Designing a nanobody against a bacterial ankyrin repeat protein

How does a binder grip a surface that offers so little for a greasy side chain to sink into? The target, an ankyrin repeat domain-containing protein from a Gammaproteobacteria bacterium, presents a site made mostly of polar loops and a short stretch of helix. Its polar groups are already comfortable in water, so a binder must replace the hydrogen bonds it displaces while covering the few nonpolar patches. All structures and binding outcomes here come from computation, not from measurement.

The target sequence: MRCARFKQSLSGLPVSLTLLPNGVTITETENENIGSASLFNAIIKHQTNMIRSLLRVGIDLNTRNIEGTTPLMAAAEYGVEDITRILLENGASTTALNNDNESAYDIAVKNKHFDIAKLISPDEKITPSPG

The starting nanobody: QVQLVESGGGLVQAGGSLRLSCAASGFTFSDYNMAWYRQAPGKEREWVAAIHSSGDETRYADSVKGRFTISRDNAKNTVYLQMNSLKPEDTAVYYCNVKLYSYEEGYEEYWGQGTQVTVSA

Modelled complex:
């Protein structure tokens, strides 16, 4: 991966470049594609500073991977409370559904991350098994 | 005990419409997402549509998007599937689905008995 650097367009207008915490510089178009993969990777690896940097540069926090998973759902799955709070503070959708028809709340409960489930939907009860 | 009872299936000509209903009982309906699945003869069961417990978000399989509409009435504990512009490839048994999350299991999945939809050419 080569470092991206500041570039001048043919019209003389500067091209926006984003510097990531790992030292990689990318264009705005590359940022959307690489940032989605980097966002999910940072969540899985609990890289909170990377999350803040990606959100600061305007990456779409409601992006979906191939399973339909959003960043909030990934944070709920892996039980990453700090990142869950950051995503919620930045307006992450709490009602989005993945390809298994699960919201981030459902995923948190499924994985027994009940503190995270309460962060996502503080007024919802965790229901005992029926019957 | 959790029960899901589908109704509204039948025989319809291509281009026609049907509305499926799924009456739910045995759980707090308004707390849970609901989904429709279908299974054609000789094929695996496939997801069709889903709706968030609030009713504020819906999702559809690409094959039905623009033709099918999922909705819910939390006062009647019922989820609906309005199926328009039906095609022979929509022929299947349609199932209502709910996933209940609990402290003990983390996850339990329930299905209705299904309702047959047959679309003739």
């Amino acid at each position: 991966m080569r470092c991206a650097r500041f570039k001048q367009s043919l019209s003389g207008l500067p091209v926006s470049l984003t510097l990531l915490p790992n030292g990689v510089t990318i264009t705005e178009t590359e940022n959307e594609n690489i940032g989605s993969a980097s966002l999910f990777n940072a969540i899985i690896k609990h890289q909170t500073n990377m999350i803040r940097s990606l959100l600061r540069v305007g990456i779409d926090l409601n992006t979906r991977n191939i399973e339909g998973t959003t960043p909030l759902m990934a944070a709920a799955e892996y039980g990453v409370e700090d990142i869950t709070r950051i995503l919620l503070e930045n307006g992450a959708s709490t009602t989005a559904l993945n390809n298994d028809n699960e919201s981030a709340y459902d995923i948190a409960v499924k994985n027994k991350h009940f503190d995270i489930a309460k962060l996502i939907s503080p007024d919802e009860k965790i229901t005992p098994s029926p019957g | 005990q959790v029960q899901l009872v589908e109704s509204g299936g039948g025989l319809v000509q291509a281009g026609g419409s049907l509305r499926l209903s799924c009456a739910a009982s045995g759980f707090t309906f308004s707390d849970y997402n609901m989904a429709w699945y279908r299974q054609a003869p000789g094929k695996e069961r496939e997801w069709v549509a889903a709706i968030h417990s609030s009713g504020d978000e819906t999702r559809y399989a690409d094959s039905v998007k623009g033709r099918f509409t999922i909705s819910r009435d939390n006062a009647k504990n019922t989820v609906y599937l309005q199926m328009n512009s039906l095609k022979p490839e929509d022929t299947a048994v349609y199932y209502c689905n709910v996933k209940l999350y609990s402290y003990e299991e983390g996850y339990e999945e329930y299905w209705g008995q299904g309702t047959q939809v047959t679309v003739s050419a």

Numbering runs sequentially along each chain, without an antibody scheme. Every substitution is in the binder, and each mutant is compared with the parent, meaning the best design so far.

We begin with E57→F in CDR2. The glutamate forms a salt bridge with the target's R64 and rests against its T95 and A96. Which way does the predicted affinity move? Upward, and this mutant becomes the parent. The salt bridge is gone, but the ring covers target T95, A96 and now L97. Binder N33 also reaches L97, binder R59 shifts its packing from L97 to target N99, and binder L100 leaves target P130. Covering this patch is probably worth more than an exposed charge pair.

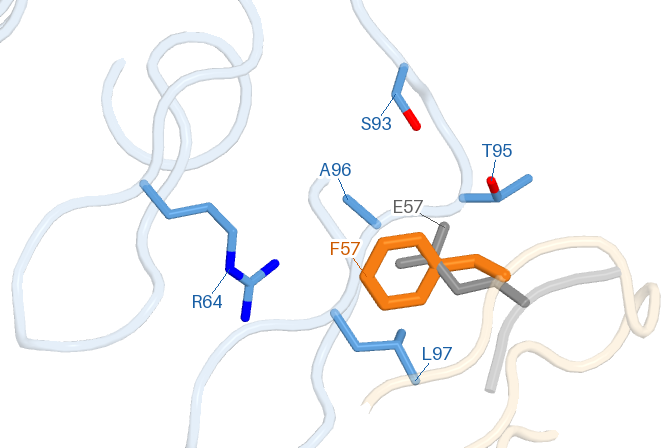
E57→F beside target R64, T95, A96 and L97, with the old side chain in gray, the new in orange and the target's residues in blue. Only one of the repeated predictions is pictured each time, with dashes for its possible hydrogen bonds; the description keeps to bonds found in a majority of the models.

Now combine D56→Y, F57→Y and Y101→F. D56 grazes target T95, F57 covers the patch just described, and Y101 in CDR3 leans on target D106. Does the combination hurt predicted binding? Yes, so the parent stays. Y56 finds no lasting partner, Y57 keeps the patch and hydrogen-bonds to target R64, and F101 touches target D106 and V109. These contacts do not explain the decline, but they show that an added hydrogen bond is no guarantee of improvement.

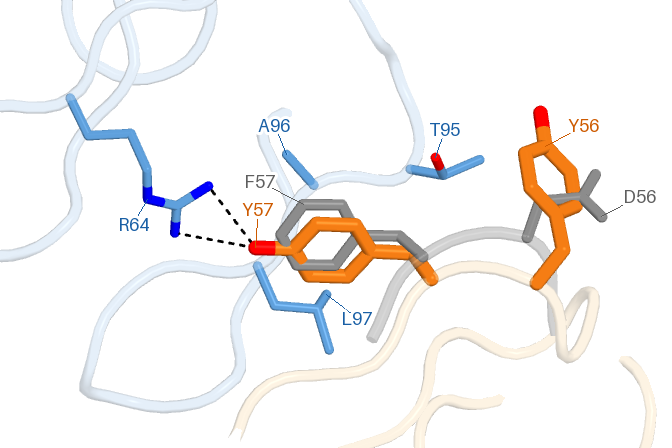
F57→Y and D56→Y, with target R64, T95, A96 and L97.

H52 in CDR2 lies against target T95 and L97. True or false: H52→R would outperform the parent in predicted binding. False, it falls far behind and has no trustworthy bound arrangement. A long, charged arginine is probably a poor replacement for a compact ring on this uncharged patch.

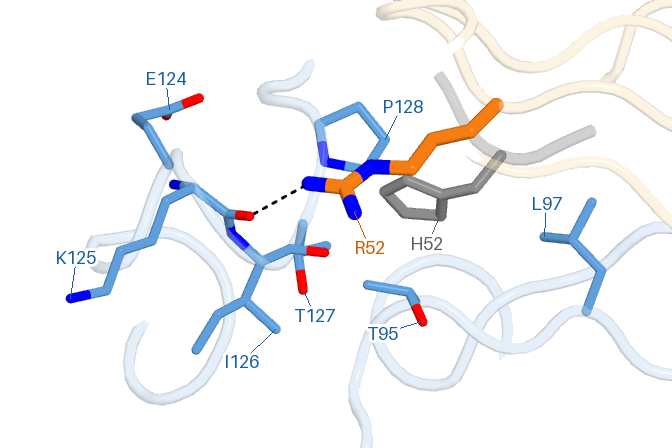
H52→R, shown with target T95, L97 and the stretch from E124 to P128.

Consider A35→S, Y101→D and Y103→N together. A35 brushes target N101, Y101 meets target D106, and Y103 spreads over target F114, I126, T127 and P128. Where does the computed affinity go? Steeply downward, with no reliable placement on the target. Removing two rings and putting an acid near D106 are both plausible causes, though this mutant cannot separate them.

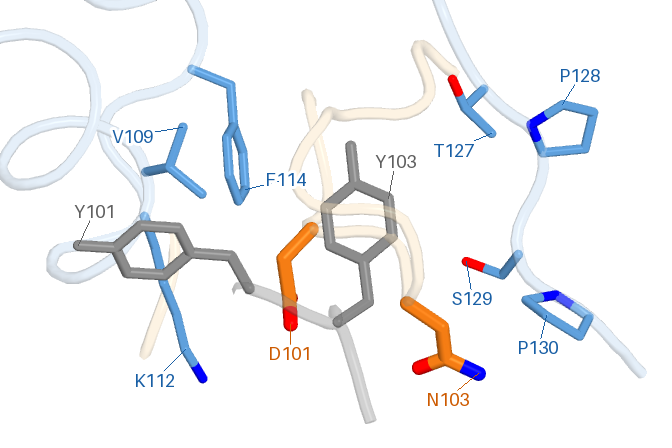
Y103→N and Y101→D, with target V109, K112, F114 and T127 to P130.

E108 in CDR3 has no persistent contact with the target. Does shortening it with E108→D hurt predicted binding? No, it helps, and D108 is carried forward. The aspartate has no regular partner either, although binder R59 regains its contact with target L97. The contacts offer little explanation, and the effect may be indirect, through the shape of the loop.

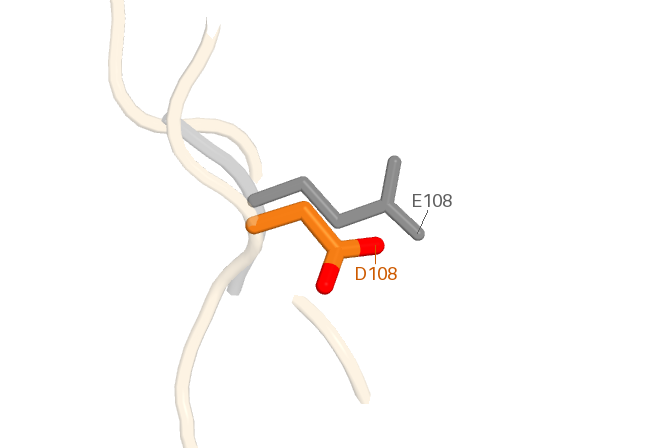
E108→D, with no target residue close enough to be drawn.

Take D31→Y, K99→R and Y101→R. D31 in CDR1 sits near the like-charged target E124, K99 in CDR3 hydrogen-bonds to the backbone of target D100, and Y101 rests on target D106 and V109. Would this mutant beat the parent in the predictions? No, it does far worse, and its position on the target is uncertain. Removing a repulsion and offering arginine to an aspartate sound sensible, but the new side chains may not fit, and none can be blamed individually.

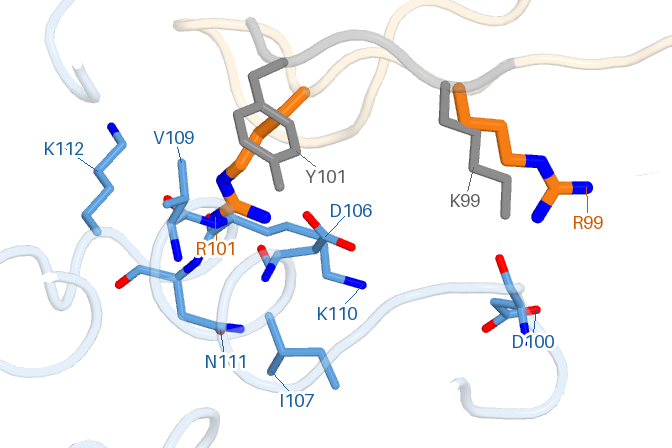
Y101→R and K99→R overlaid on the parent's pose, with target D100, D106, V109 and K110.

Next come I51→L, Y103→F and Y107→N. In this parent, I51 skims target L97, Y103 only lightly meets target K112 and T127 to S129, and Y107 lies against target K110. Which way does the modelled affinity move? It stays about level, and the parent is kept. L51 still skims L97, while F103 settles against target F114 and I126 and makes a backbone hydrogen bond to K112. N107 loses hold of the target, so a gain and a loss may be cancelling.

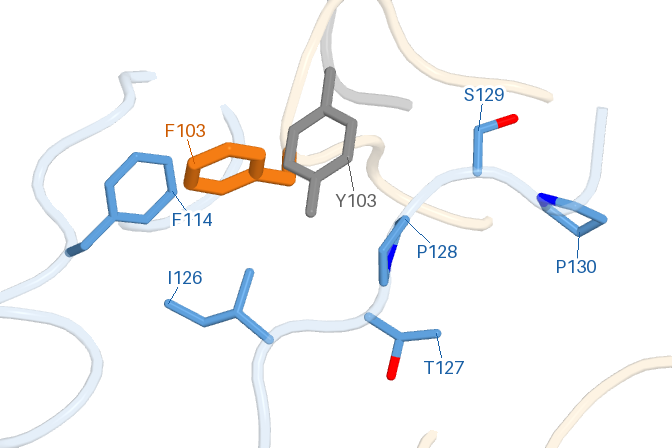
Y103→F, with target F114 and I126 to P130.

E104 in CDR3 has no regular partner on the target. Does E104→Y hurt predicted binding? No, it is essentially unchanged, and the substitution is not kept. The tyrosine only glances off target K112, while binder R59 loses its packing against target N99. A large ring probably adds little where it has almost nothing to cover.

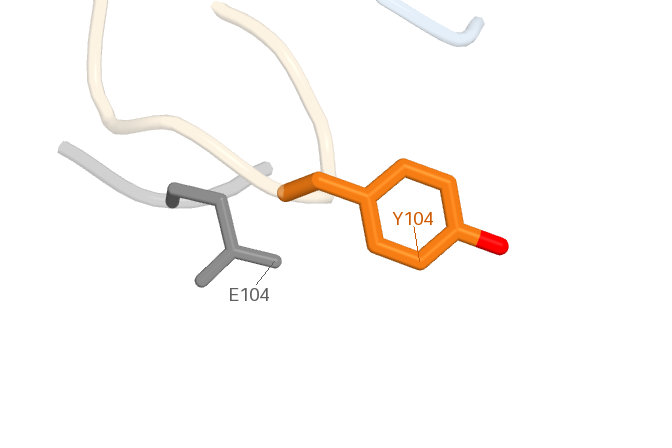
E104→Y, with no target residue near enough to appear.

R59 in CDR2 touches target L97 and N99 and hydrogen-bonds to N99, N101 and the backbone of N98, but it also sits near the positive target R64. True or false: R59→S would outperform the parent in predicted binding. False, it underperforms. Serine merely brushes R64 and L97, although binder A35 now presses against target N101. The lost hydrogen bonds seem to matter more than the relief from repulsion.

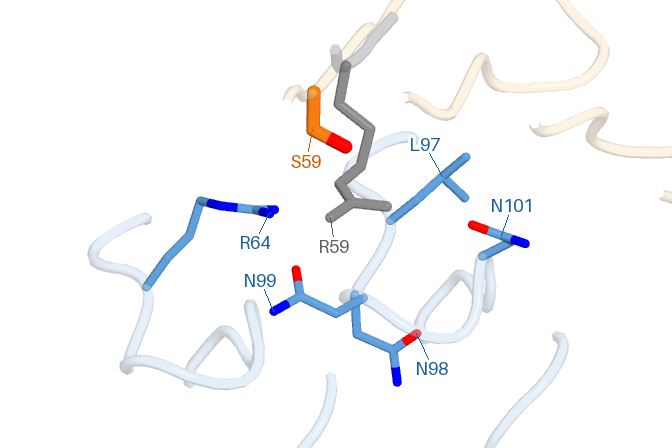
R59→S, with target R64, L97, N98, N99 and N101.

Now try N33→L, F57→L and Y101→D. N33 in CDR1 touches target L97 and hydrogen-bonds to target D106 and the backbone of N101. F57 covers target T95 to L97, and Y101 meets target D106 and V109. What happens to the predicted affinity? It drops sharply, leaving no dependable model of the complex. Leucine cannot supply asparagine's side-chain hydrogen bonds, two rings disappear, and an acid again approaches D106. Any of these could be responsible.

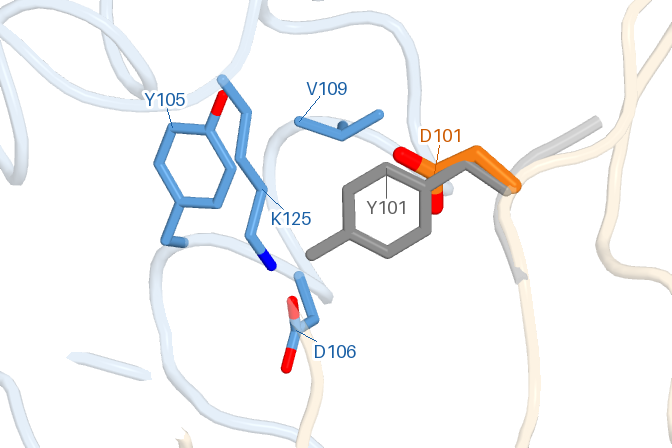
Y101→D laid onto the parent's pose, with target Y105, D106, V109 and K125.

R59→K keeps the positive charge on the side chain that engages target L97, N98, N99 and N101. Does it hurt computed binding? Yes, it does. Lysine retains the L97 contact and the hydrogen bonds to N101 and the N98 backbone, but loses N99. Charge alone appears insufficient, perhaps because arginine's broad, flat tip can serve more partners at once.

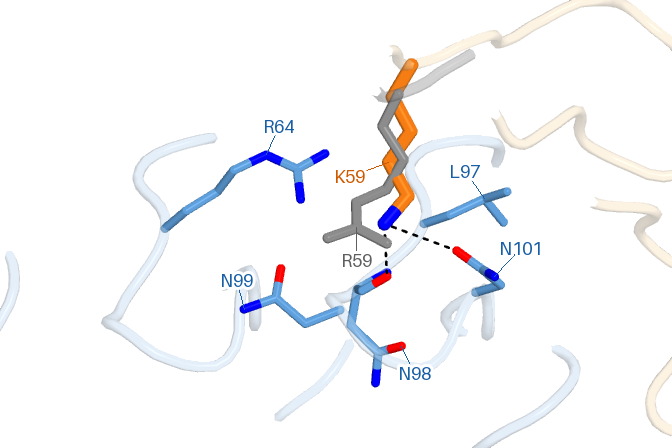
R59→K beside target R64, L97, N98, N99 and N101.

R59→A removes both the hydrogen bonding to that asparagine-rich loop and the charge near target R64. Would it be predicted to outperform the parent? No, it binds less well in the model. Alanine only grazes R64. Binder A35 and Y37 pick up contacts with target N101, and binder W47 with target N99, but apparently these cannot replace the arginine.

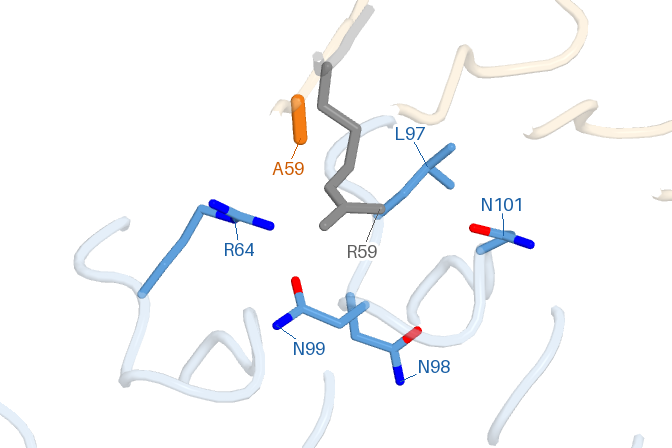
R59→A, with target R64 and the loop residues L97, N98, N99 and N101.

F57→V puts a smaller hydrophobic side chain where the ring covers target T95, A96 and L97. Which way does the predicted affinity move? Far downward, with no convincing bound pose. Since even the original glutamate supported a complex, hydrophobicity cannot be the whole requirement. Valine may lack the reach, or its branching close to the backbone may fit badly.

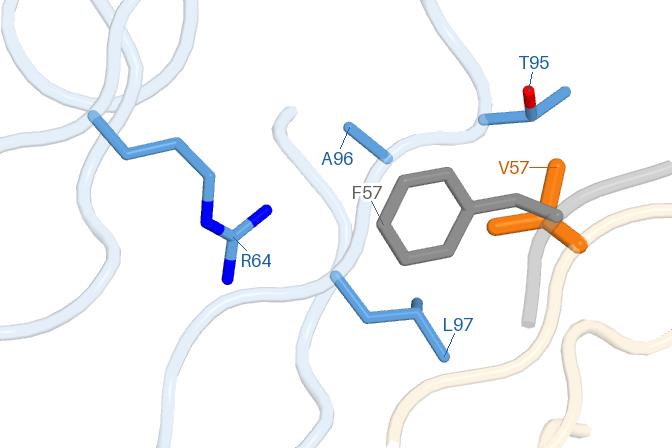
F57→V, with target R64, T95, A96 and L97.

Consider I51→V, Y101→H and Y103→W. I51 skims target L97, Y101 rests on target D106 and V109, and Y103 lightly meets target K112 and T127 to S129. Does this set hurt predicted binding? No, it helps, and all three substitutions enter the parent. V51 still skims L97, and W103 lies against target P128. H101 keeps the D106 and V109 contacts, hydrogen-bonds to D106, and pairs backbone to backbone with target S129. A small polar ring plausibly suits the aspartate, as tryptophan suits a proline, but the credit belongs to the set.

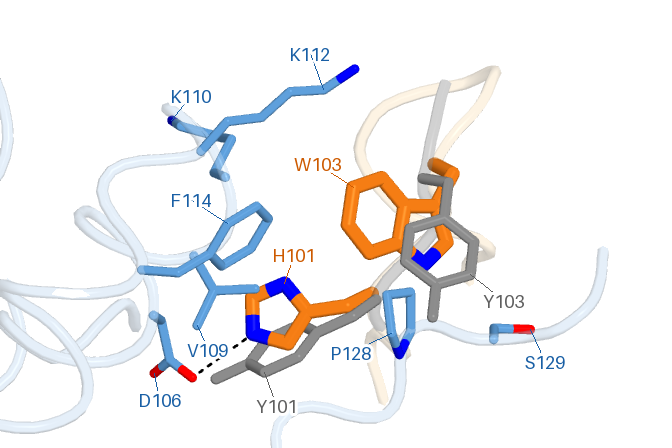
Y101→H and Y103→W, with target D106, V109, P128 and S129.

V51 in CDR2 has only a slight contact with target L97. True or false: V51→Y would outperform the parent in predicted binding. False, it does far worse and cannot be placed reliably. Isoleucine, leucine and valine have all been accommodated here. This position usually points into a nanobody's core, so tyrosine may disturb the loop carrying binder H52 and F57.

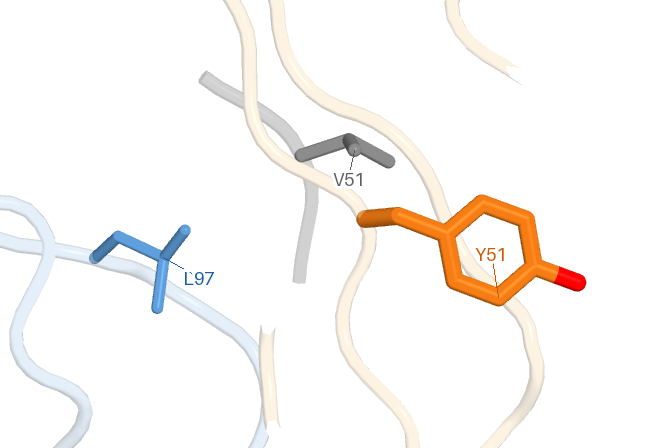
V51→Y, with target L97.

Now combine D31→S, H101→Y and Y107→K. D31 is near target E124, and H101 engages target D106, V109 and S129. In this parent, Y107 hydrogen-bonds to target E102 and lies against E102 and K110. Where does the expected affinity go? Downward. Neither S31 nor K107 holds a contact, and Y101 touches target E102 and D106 without histidine's hydrogen bonds. The losses in CDR3 probably outweigh any benefit from removing the acid near E124.

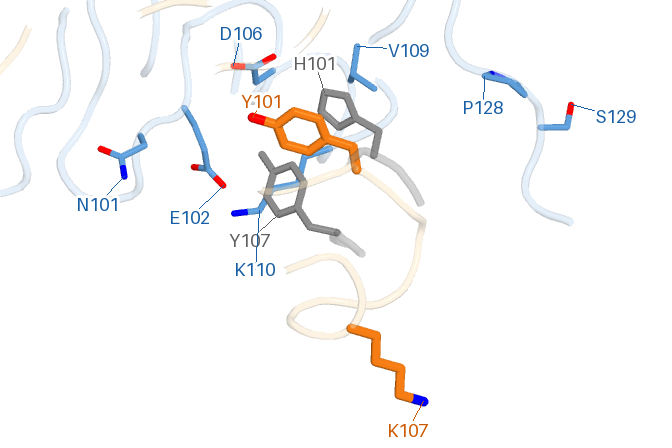
H101→Y and Y107→K, with target E102, D106, V109, K110 and S129.

Take A50→E, F57→L and Y107→N. A50 in CDR2 sits against target N101, F57 covers target T95 to L97, and Y107 engages target E102 and K110. Does the combination hurt predicted binding? Yes, severely, and no credible complex emerges. Glutamate may crowd N101 and bring charge near the target's acidic D100 and E102, but the loss of two rings could also explain the result.

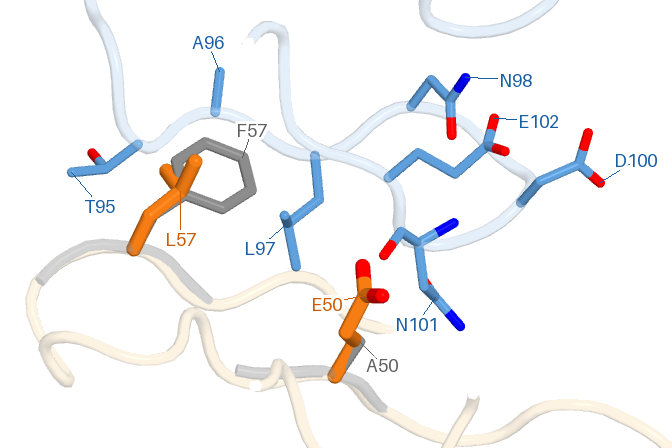
F57→L and A50→E overlaid on the parent's pose, with target T95 to N98 and D100 to E102.

The best design overall carries I51→V, E57→F, Y101→H, Y103→W and E108→D. It is predicted to bind far better than the starting nanobody, and its interface is modelled with confidence. In this complex, binder D108 does find a partner, hydrogen-bonding to target S129.

Its sequence: QVQLVESGGGLVQAGGSLRLSCAASGFTFSDYNMAWYRQAPGKEREWVAAVHSSGDFTRYADSVKGRFTISRDNAKNTVYLQMNSLKPEDTAVYYCNVKLHSWEEGYDEYWGQGTQVTVSA

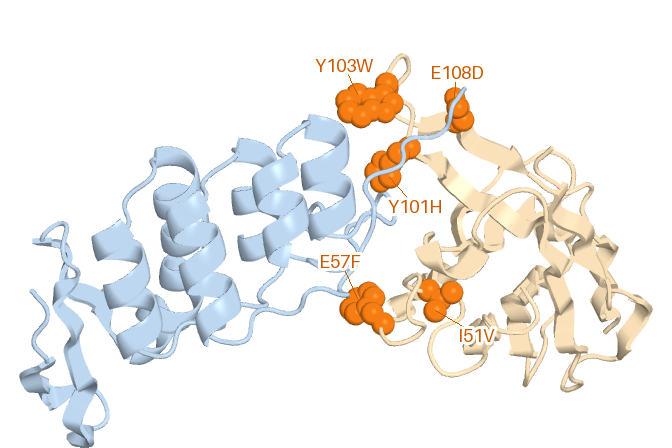
The whole final complex, with the target in pale blue, the binder in pale orange and the side chains that differ from the start as orange spheres.

So what does this target want? The predictions favor rings over its T95 to L97 patch, with phenylalanine at binder position 57 and histidine at 52. For the target's asparagine-rich loop they favor arginine at binder position 59, despite the nearby target R64. Single substitutions support each of these choices. They also favor a modest aliphatic side chain at binder position 51 and aspartate over glutamate at 108.

Other preferences rest on combined substitutions and are less certain. The best model uses binder H101 against target D106 and V109, binder W103 against target P128, and binder Y107 against target E102 and K110. It keeps binder N33 and K99 as hydrogen-bonding partners and a small A50 beside target N101.

The predictions argue against arginine at binder position 52, valine at 57, tyrosine at 51, and serine, alanine or lysine at 59. Charged side chains at binder position 101 also deserve caution, since every mutant carrying one fared far worse, though always alongside other changes.